The binder covered a patch of strands and neighbouring loops on its target, the gliding motility-associated protein GldM from Flavobacterium (second immunoglobulin-like domain-containing protein), of which the sequence shown may be one domain. All structures and effects on binding described here were computed, not measured.

Target: MKHLQNLISAMALVASAFVATDFATAAKPFAVVSVDKLEKFVYRGIPNPITIQVPNAKSVKVSCEGLKKIDEFGHYTFNPGAGTQATVKIEAIMNSGLKYKDSVILRIGNIPSRRNCFAGVTSYYGEIPKLGYDTFDNGKLTIERDYRYEETFKIDGFMLKVPGMAALEMRSDSLSQEAMKSIRKLKRGNQVTIYDIKGKSSLSTMILCDKSHPILLEIK

Starting design: MKKELIEIGKELAEKQVKDEKVKELLMKRYKKKIDENYEEIKDNPEFAKKYFGKAYAEYLIEQ

Structure prediction before any mutation:
Amino acid sequence: MKHLQNLISAMALVASAFVATDFATAAKPFAVVSVDKLEKFVYRGIPNPITIQVPNAKSVKVSCEGLKKIDEFGHYTFNPGAGTQATVKIEAIMNSGLKYKDSVILRIGNIPSRRNCFAGVTSYYGEIPKLGYDTFDNGKLTIERDYRYEETFKIDGFMLKVPGMAALEMRSDSLSQEAMKSIRKLKRGNQVTIYDIKGKSSLSTMILCDKSHPILLEIK
Amino acid sequence: MKKELIEIGKELAEKQVKDEKVKELLMKRYKKKIDENYEEIKDNPEFAKKYFGKAYAEYLIEQ
Repeated sequence: MKHLQNLISAMALVASAFVATDFATAAKPFAVVSVDKLEKFVYRGIPNPITIQVPNAKSVKVSCEGLKKIDEFGHYTFNPGAGTQATVKIEAIMNSGLKYKDSVILRIGNIPSRRNCFAGVTSYYGEIPKLGYDTFDNGKLTIERDYRYEETFKIDGFMLKVPGMAALEMRSDSLSQEAMKSIRKLKRGNQVTIYDIKGKSSLSTMILCDKSHPILLEIK
Repeated sequence: MKKELIEIGKELAEKQVKDEKVKELLMKRYKKKIDENYEEIKDNPEFAKKYFGKAYAEYLIEQ
């Protein structure tokens, strides 16, 4: 007698679980909006990758100024306009035939500033690093940024100014032998400037030309 | 506030520059950059140091 009551109670619990599961799967439509590695936040000045999906939808239409569709699987890029927020409008026709409308607010922020470095040092904060000749010769120009997306920079070139001489153009991330001949003529305390850094971020199609953050260096 | 920013520039000029005419020129250029970028600097006076560095780098490039 007791084992039959336990069996009936167990079947009732299972039936209730199935009903609850079925009811949950038939719940109201919703959209999933994902900005890669960021919760509803986009950077101004880059194509932000965004995924927008509406589960159980027959069709989905998404609109926002600066939003571009990549494929039919809910992938977009978003290049935000002015302001601190953008409203993404979502319209869907569900598999049931129900029409669904929603909107999602994305916050808009600025990309962190770049710090230009040579041989691992920077003059960004007002110090002037002192380097020996061999450190100049072996040093590489790099860009450092506290950025949430994975980002690499390819340096295409920069200018070197030695006062009293014509500026020299580098076409790599390193000082040329011609530039090093000029540097080796300098004495302790003489200063040089690296400027007009040109390169490309792995996250942008635009050529980076950084005219705002020169690197001042001094002969050790 | 502006007095504080001028003192930051004076300290950097004395530390980094020997020629008095160049110091005077850089202080003029620095003050202009401070005025042009005041909205960024007013809550973060230490940002003034990078604008002195920019003025000095521009001067050295001209030489």

In this 63-residue minibinder, helix 3 made most of the contacts, lying across target Ile128, Pro214 and Leu216 and reaching Lys161, Thr193 and Tyr195. Each mutant was made from, and compared with, the best design so far, called the template.

## Mutant 1: D35E

Binder Asp35, in helix 2, had no steady contact with the target. D35E was predicted to bind better than the starting design and became the template. Glu35 made no steady contact either, so the interface did not explain the gain. Glutamate generally suits helices better than aspartate, which may have helped the fold.

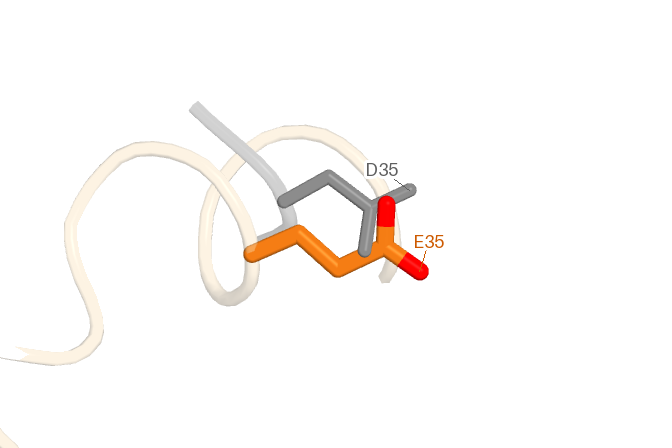
D35E, with no target residue close enough to draw; close-ups show the old side chain in gray, the new one in orange and target residues in blue. Each close-up shows one of several predicted models, with close polar atoms joined by dashes; the text counts only contacts that most of the models share.

## Mutant 2: A57R

Binder Ala57, in helix 3, rested against target Pro214 and Leu216. The computation suggested that A57R made the binder far less potent, and it was dropped. No reliable pose emerged. A long, charged side chain probably could not fit where a methyl group had met this nonpolar surface.

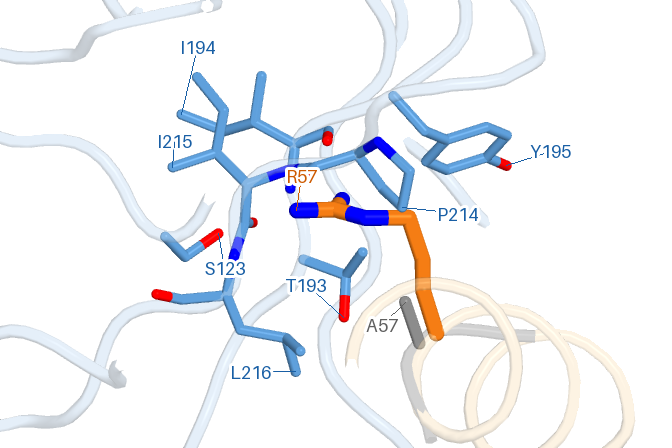
A57R laid onto the earlier design's pose, with target residues including Thr193, Tyr195, Pro214 and Leu216.

## Mutant 3: K54H

Binder Lys54, in helix 3, lay against target Ser212. With K54H, the modelled interaction was roughly preserved, and the template stayed as it was. His54 hydrogen-bonded to the backbone of target Ser212 and touched Pro214, but these contacts apparently offered no net advantage.

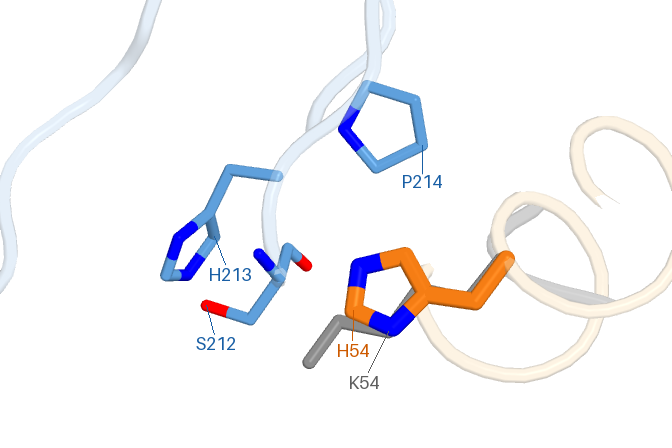
K54H beside target Ser212, His213 and Pro214.

## Mutant 4: Y56M

Binder Tyr56, in helix 3, contacted target Ile128, Gln191 and Leu216 and hydrogen-bonded to Gln191. Y56M behaved in the predictions as a compromised binder and was set aside. Met56 retained only the Leu216 contact, suggesting that tyrosine's broad ring and hydroxyl together suited this partly polar spot.

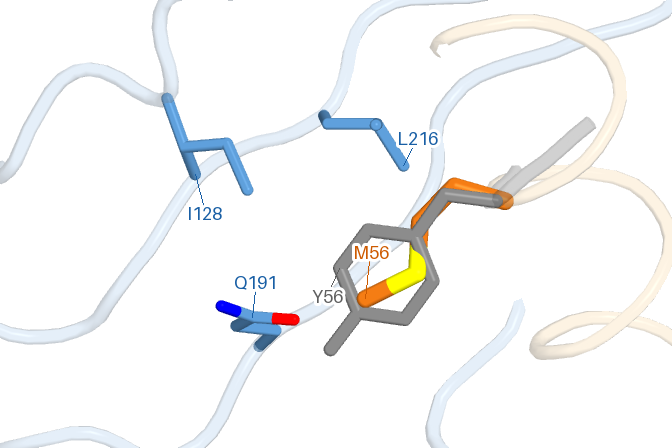
Y56M with target Ile128, Gln191 and Leu216.

## Mutant 5: F47L

Binder Phe47, in helix 3, did not steadily engage the target. F47L was expected to bind about as well as the template, which was retained. Leu47 also stayed out of the interface, so the aromatic ring appeared dispensable.

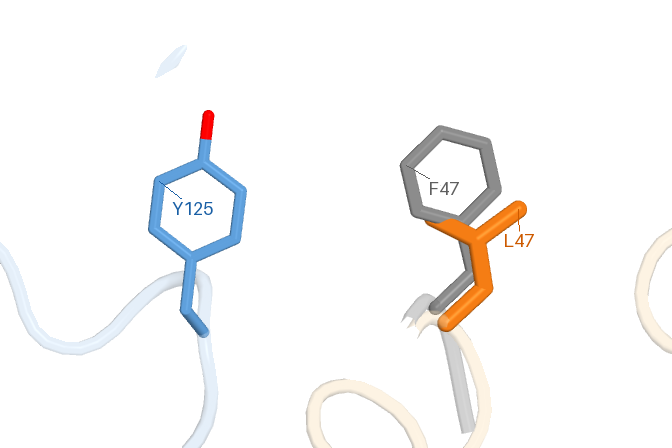
F47L near target Tyr125.

## Mutant 6: I61L

Binder Ile61, late in helix 3, sat on the target strand residues Lys161, Thr193 and Tyr195. I61L was computed to leave the binder far less potent and was discarded. The complex could not be posed with confidence. Because leucine matches isoleucine in size and differs in branching, the site probably required a particular shape as well as hydrophobicity.

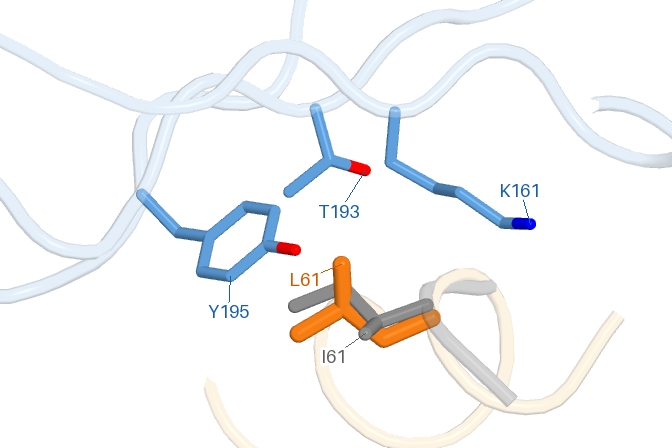
I61L with target Lys161, Thr193 and Tyr195.

## Mutant 7: Q16L

Binder Gln16, in helix 1, hydrogen-bonded to the backbone of target Gly126 and touched Ile128. In Q16L, the predicted interaction was weakened, so glutamine stayed. Leu16 still reached Ile128, but its side chain could not form the hydrogen bond, a plausible cause of the decline. The bond from binder Lys50 to target Tyr124 also disappeared.

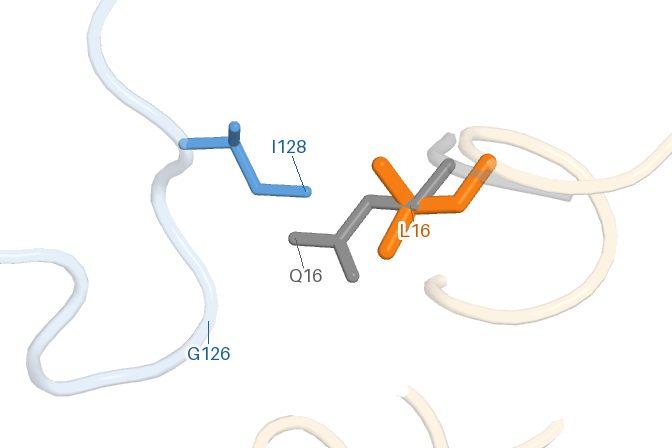
Q16L beside target Gly126 and Ile128.

## Mutant 8: F47I

Binder Phe47, which lacked steady target contacts, was next replaced by isoleucine. F47I was modelled as about equivalent to the template and was not adopted. Ile47 formed no lasting contact, consistent with a position tolerant of several hydrophobic residues. The bond between binder Lys50 and target Tyr124 was lost here too, so that loss alone was unlikely to explain Q16L.

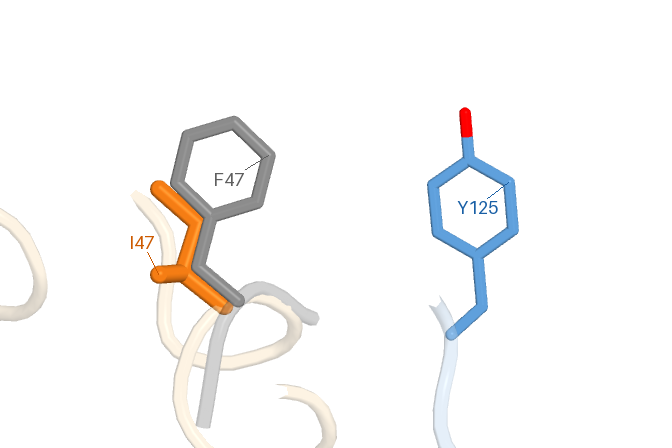
F47I near target Tyr125.

## Mutant 9: G53M

Binder Gly53, in helix 3, only grazed target Leu216. G53M was predicted to bind better and was carried forward alongside D35E. Met53 packed against target Gly126 and Ile128, probably filling space that glycine had left empty. In helix 1, binder Leu12 now met target Gly126, and binder Lys15 formed a salt bridge with target Glu127. Two contacts lapsed: binder Gln16 with target Ile128, and the packing of binder Tyr56 against target Gln191.

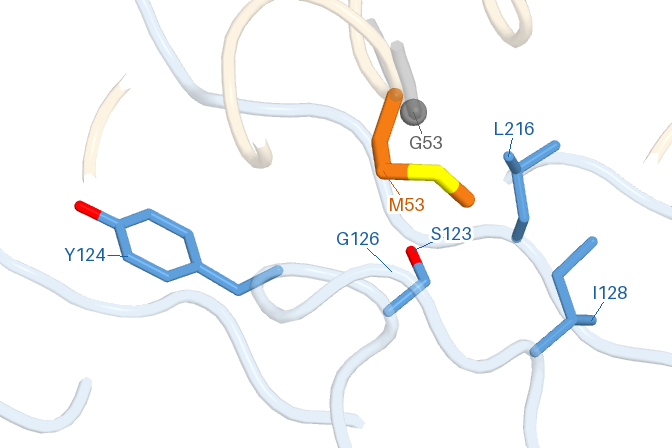
G53M with target Ser123, Tyr124, Gly126, Ile128 and Leu216.

## Mutant 10: K15E

Binder Lys15, in helix 1, held the salt bridge to target Glu127. The modelling suggested that K15E lowered binding potency, and it was rejected. Glu15 had no steady partner, although binder Gln16 regained target Ile128. Reversing the charge likely exchanged attraction to Glu127 for repulsion.

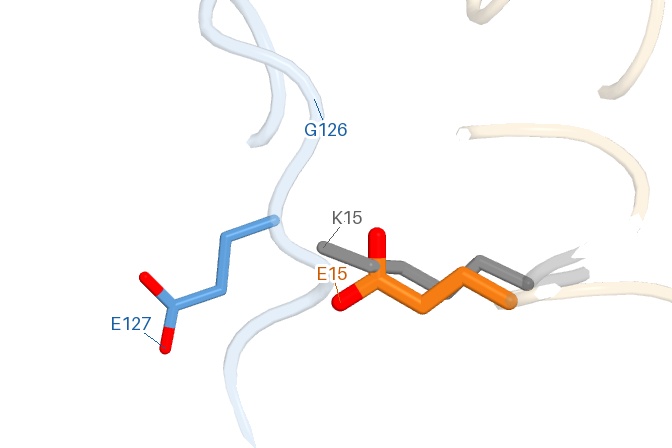
K15E beside target Gly126 and Glu127.

## Mutant 11: I61G

The I61G substitution removed the binder side chain that lay on target Lys161, Thr193 and Tyr195. The computed interaction was greatly weakened, and isoleucine was kept. Gly61 merely brushed Lys161 and may also have loosened the helix. Together with I61L, this suggested that the site needed both bulk and a matching shape.

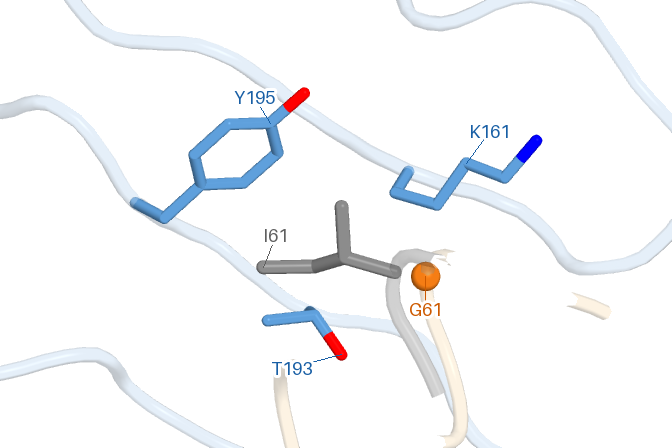
I61G with target Lys161, Thr193 and Tyr195.

## Mutant 12: K54F

In the current template, binder Lys54 leaned on target His213 and Pro214. K54F behaved as an improved binder in the predictions and became the new template. Phe54 kept both contacts and added target Tyr124. Binder Lys49 also gained target Gly126, while binder Lys50 lost target His213. A large nonpolar ring probably suited this cluster of cyclic side chains. The smaller, more polar histidine, tested on an earlier template, had not reached Tyr124.

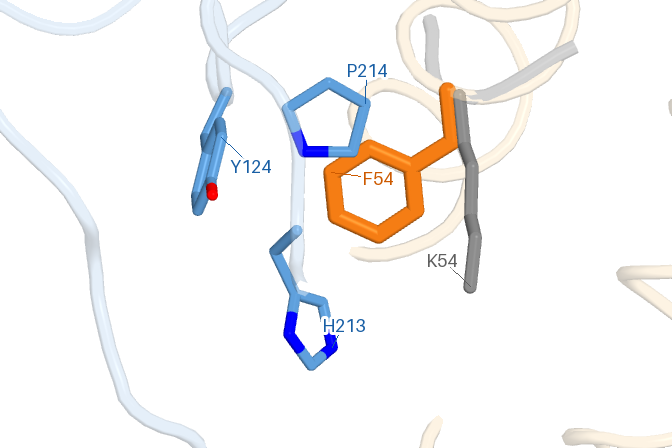
K54F among target Tyr124, His213 and Pro214.

## Mutant 13: M53F

Binder Met53 now touched target Ser123, Gly126, Ile128 and Leu216. M53F was expected to bind worse than the template, so methionine remained. Phe53 lost Ser123, and binder Leu12, Lys15 and Lys49 parted from target Gly126, Glu127 and Tyr125, respectively. The space apparently rewarded filling, but a rigid ring may have displaced the loop that flexible methionine fitted against.

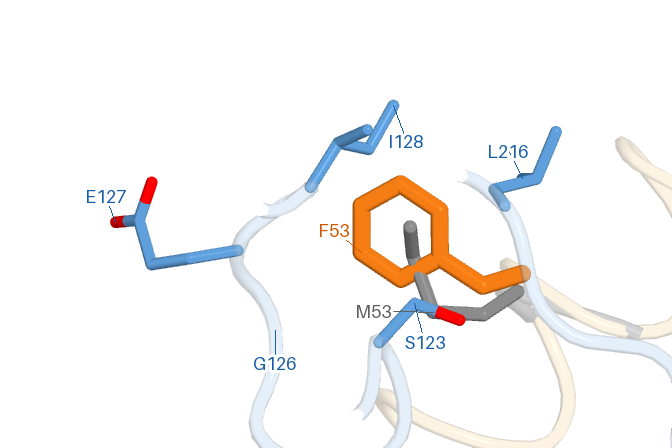
M53F with target Ser123, Gly126, Glu127, Ile128 and Leu216.

## Mutant 14: E58Q

Binder Glu58, in helix 3, had no stable partner on the target. E58Q was computed to make the binder less potent and was not kept. Gln58 had no partner either, and binder Lys49 lost target Gly126. The contacts gave no clear explanation, though longer-range attraction to nearby target Lys211 might have been lost with the charge.

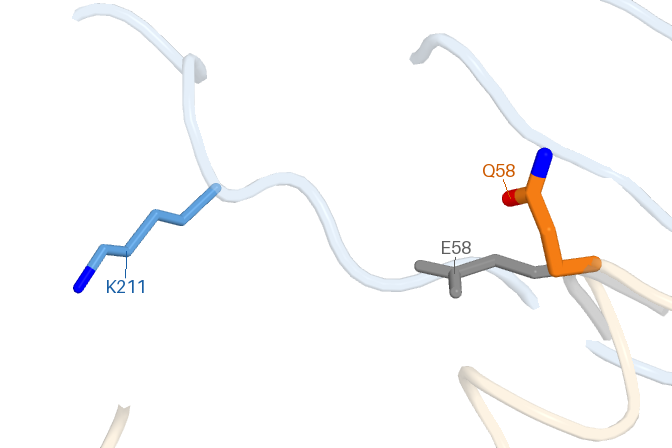
E58Q near target Lys211.

## Mutant 15: K50R

Binder Lys50, in helix 3, packed against target Tyr124, and their backbones shared a hydrogen bond. With K50R, the modelled interaction was sharply weakened, and the template was unchanged. Arg50 still touched and hydrogen-bonded to Tyr124, but no longer backbone to backbone. Binder Leu12 and Lys49 both lost target Gly126, and binder Glu40 lost its hydrogen bond to target Ser113. The bulkier guanidinium group may have shifted the binder along this loop despite conserving the charge.

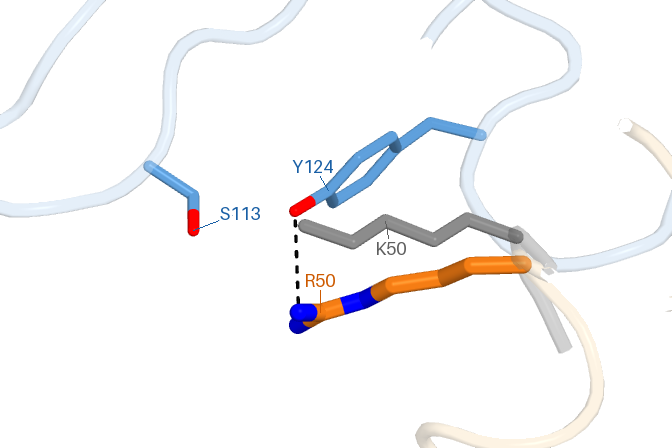
K50R with target Ser113 and Tyr124.

## Mutant 16: L60A

Binder Leu60, in helix 3, made only glancing contacts with target Lys161, Pro163, Gln191, Thr193 and Leu216. L60A was predicted to be about equivalent to the template and was not taken up. Ala60 still skimmed Lys161, Thr193 and Leu216, suggesting that leucine's bulk had contributed little. Binder Lys49 lost target Gly126 here without evident cost, making that loss a poor explanation for E58Q.

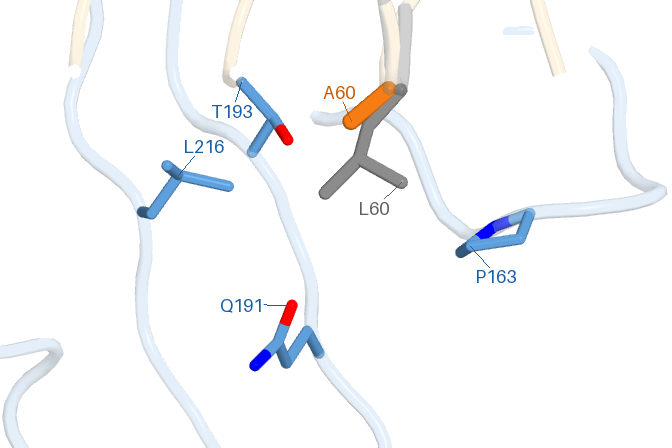
L60A with target Pro163, Gln191, Thr193 and Leu216.

## The best design and the target's preferences

The best design was D35E/G53M/K54F, which had a confidently modelled interface and was predicted to bind far better than the start.

Final design: MKKELIEIGKELAEKQVKDEKVKELLMKRYKKKIEENYEEIKDNPEFAKKYFMFAYAEYLIEQ

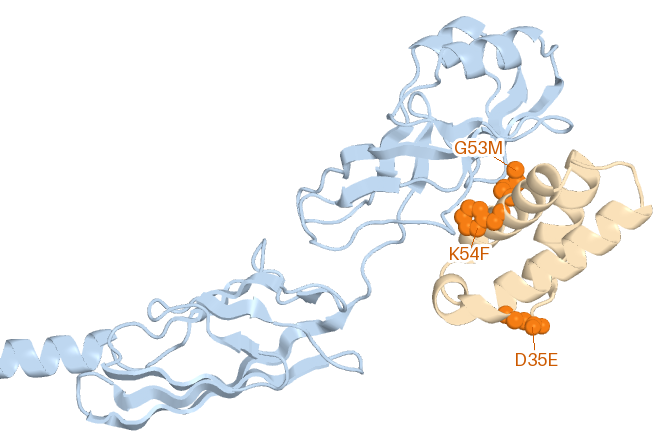
The final complex, with the target in pale blue, the binder in pale orange and the side chains that differ from the start as orange spheres.

The predictions favored a closely fitted helix 3. On the binder, this meant flexible methionine at position 53 against the target's Ser123–Ile128 loop, and phenylalanine at 54 among target Tyr124, His213 and Pro214. It also meant tyrosine at 56 bonded to target Gln191, small alanine at 57 over target Pro214 and Leu216, and isoleucine at 61 on target Lys161, Thr193 and Tyr195.

Around this core, the models preferred binder Lys15 opposite target Glu127, binder Lys50 against target Tyr124, glutamine over leucine at 16, and, for unclear reasons, glutamate at 35 and 58. Binder positions 47 and 60 tolerated the substitutions tried. The predictions argued most strongly against arginine at 50 or 57 and leucine or glycine at 61, and also against a negative charge at 15, phenylalanine at 53 and methionine at 56.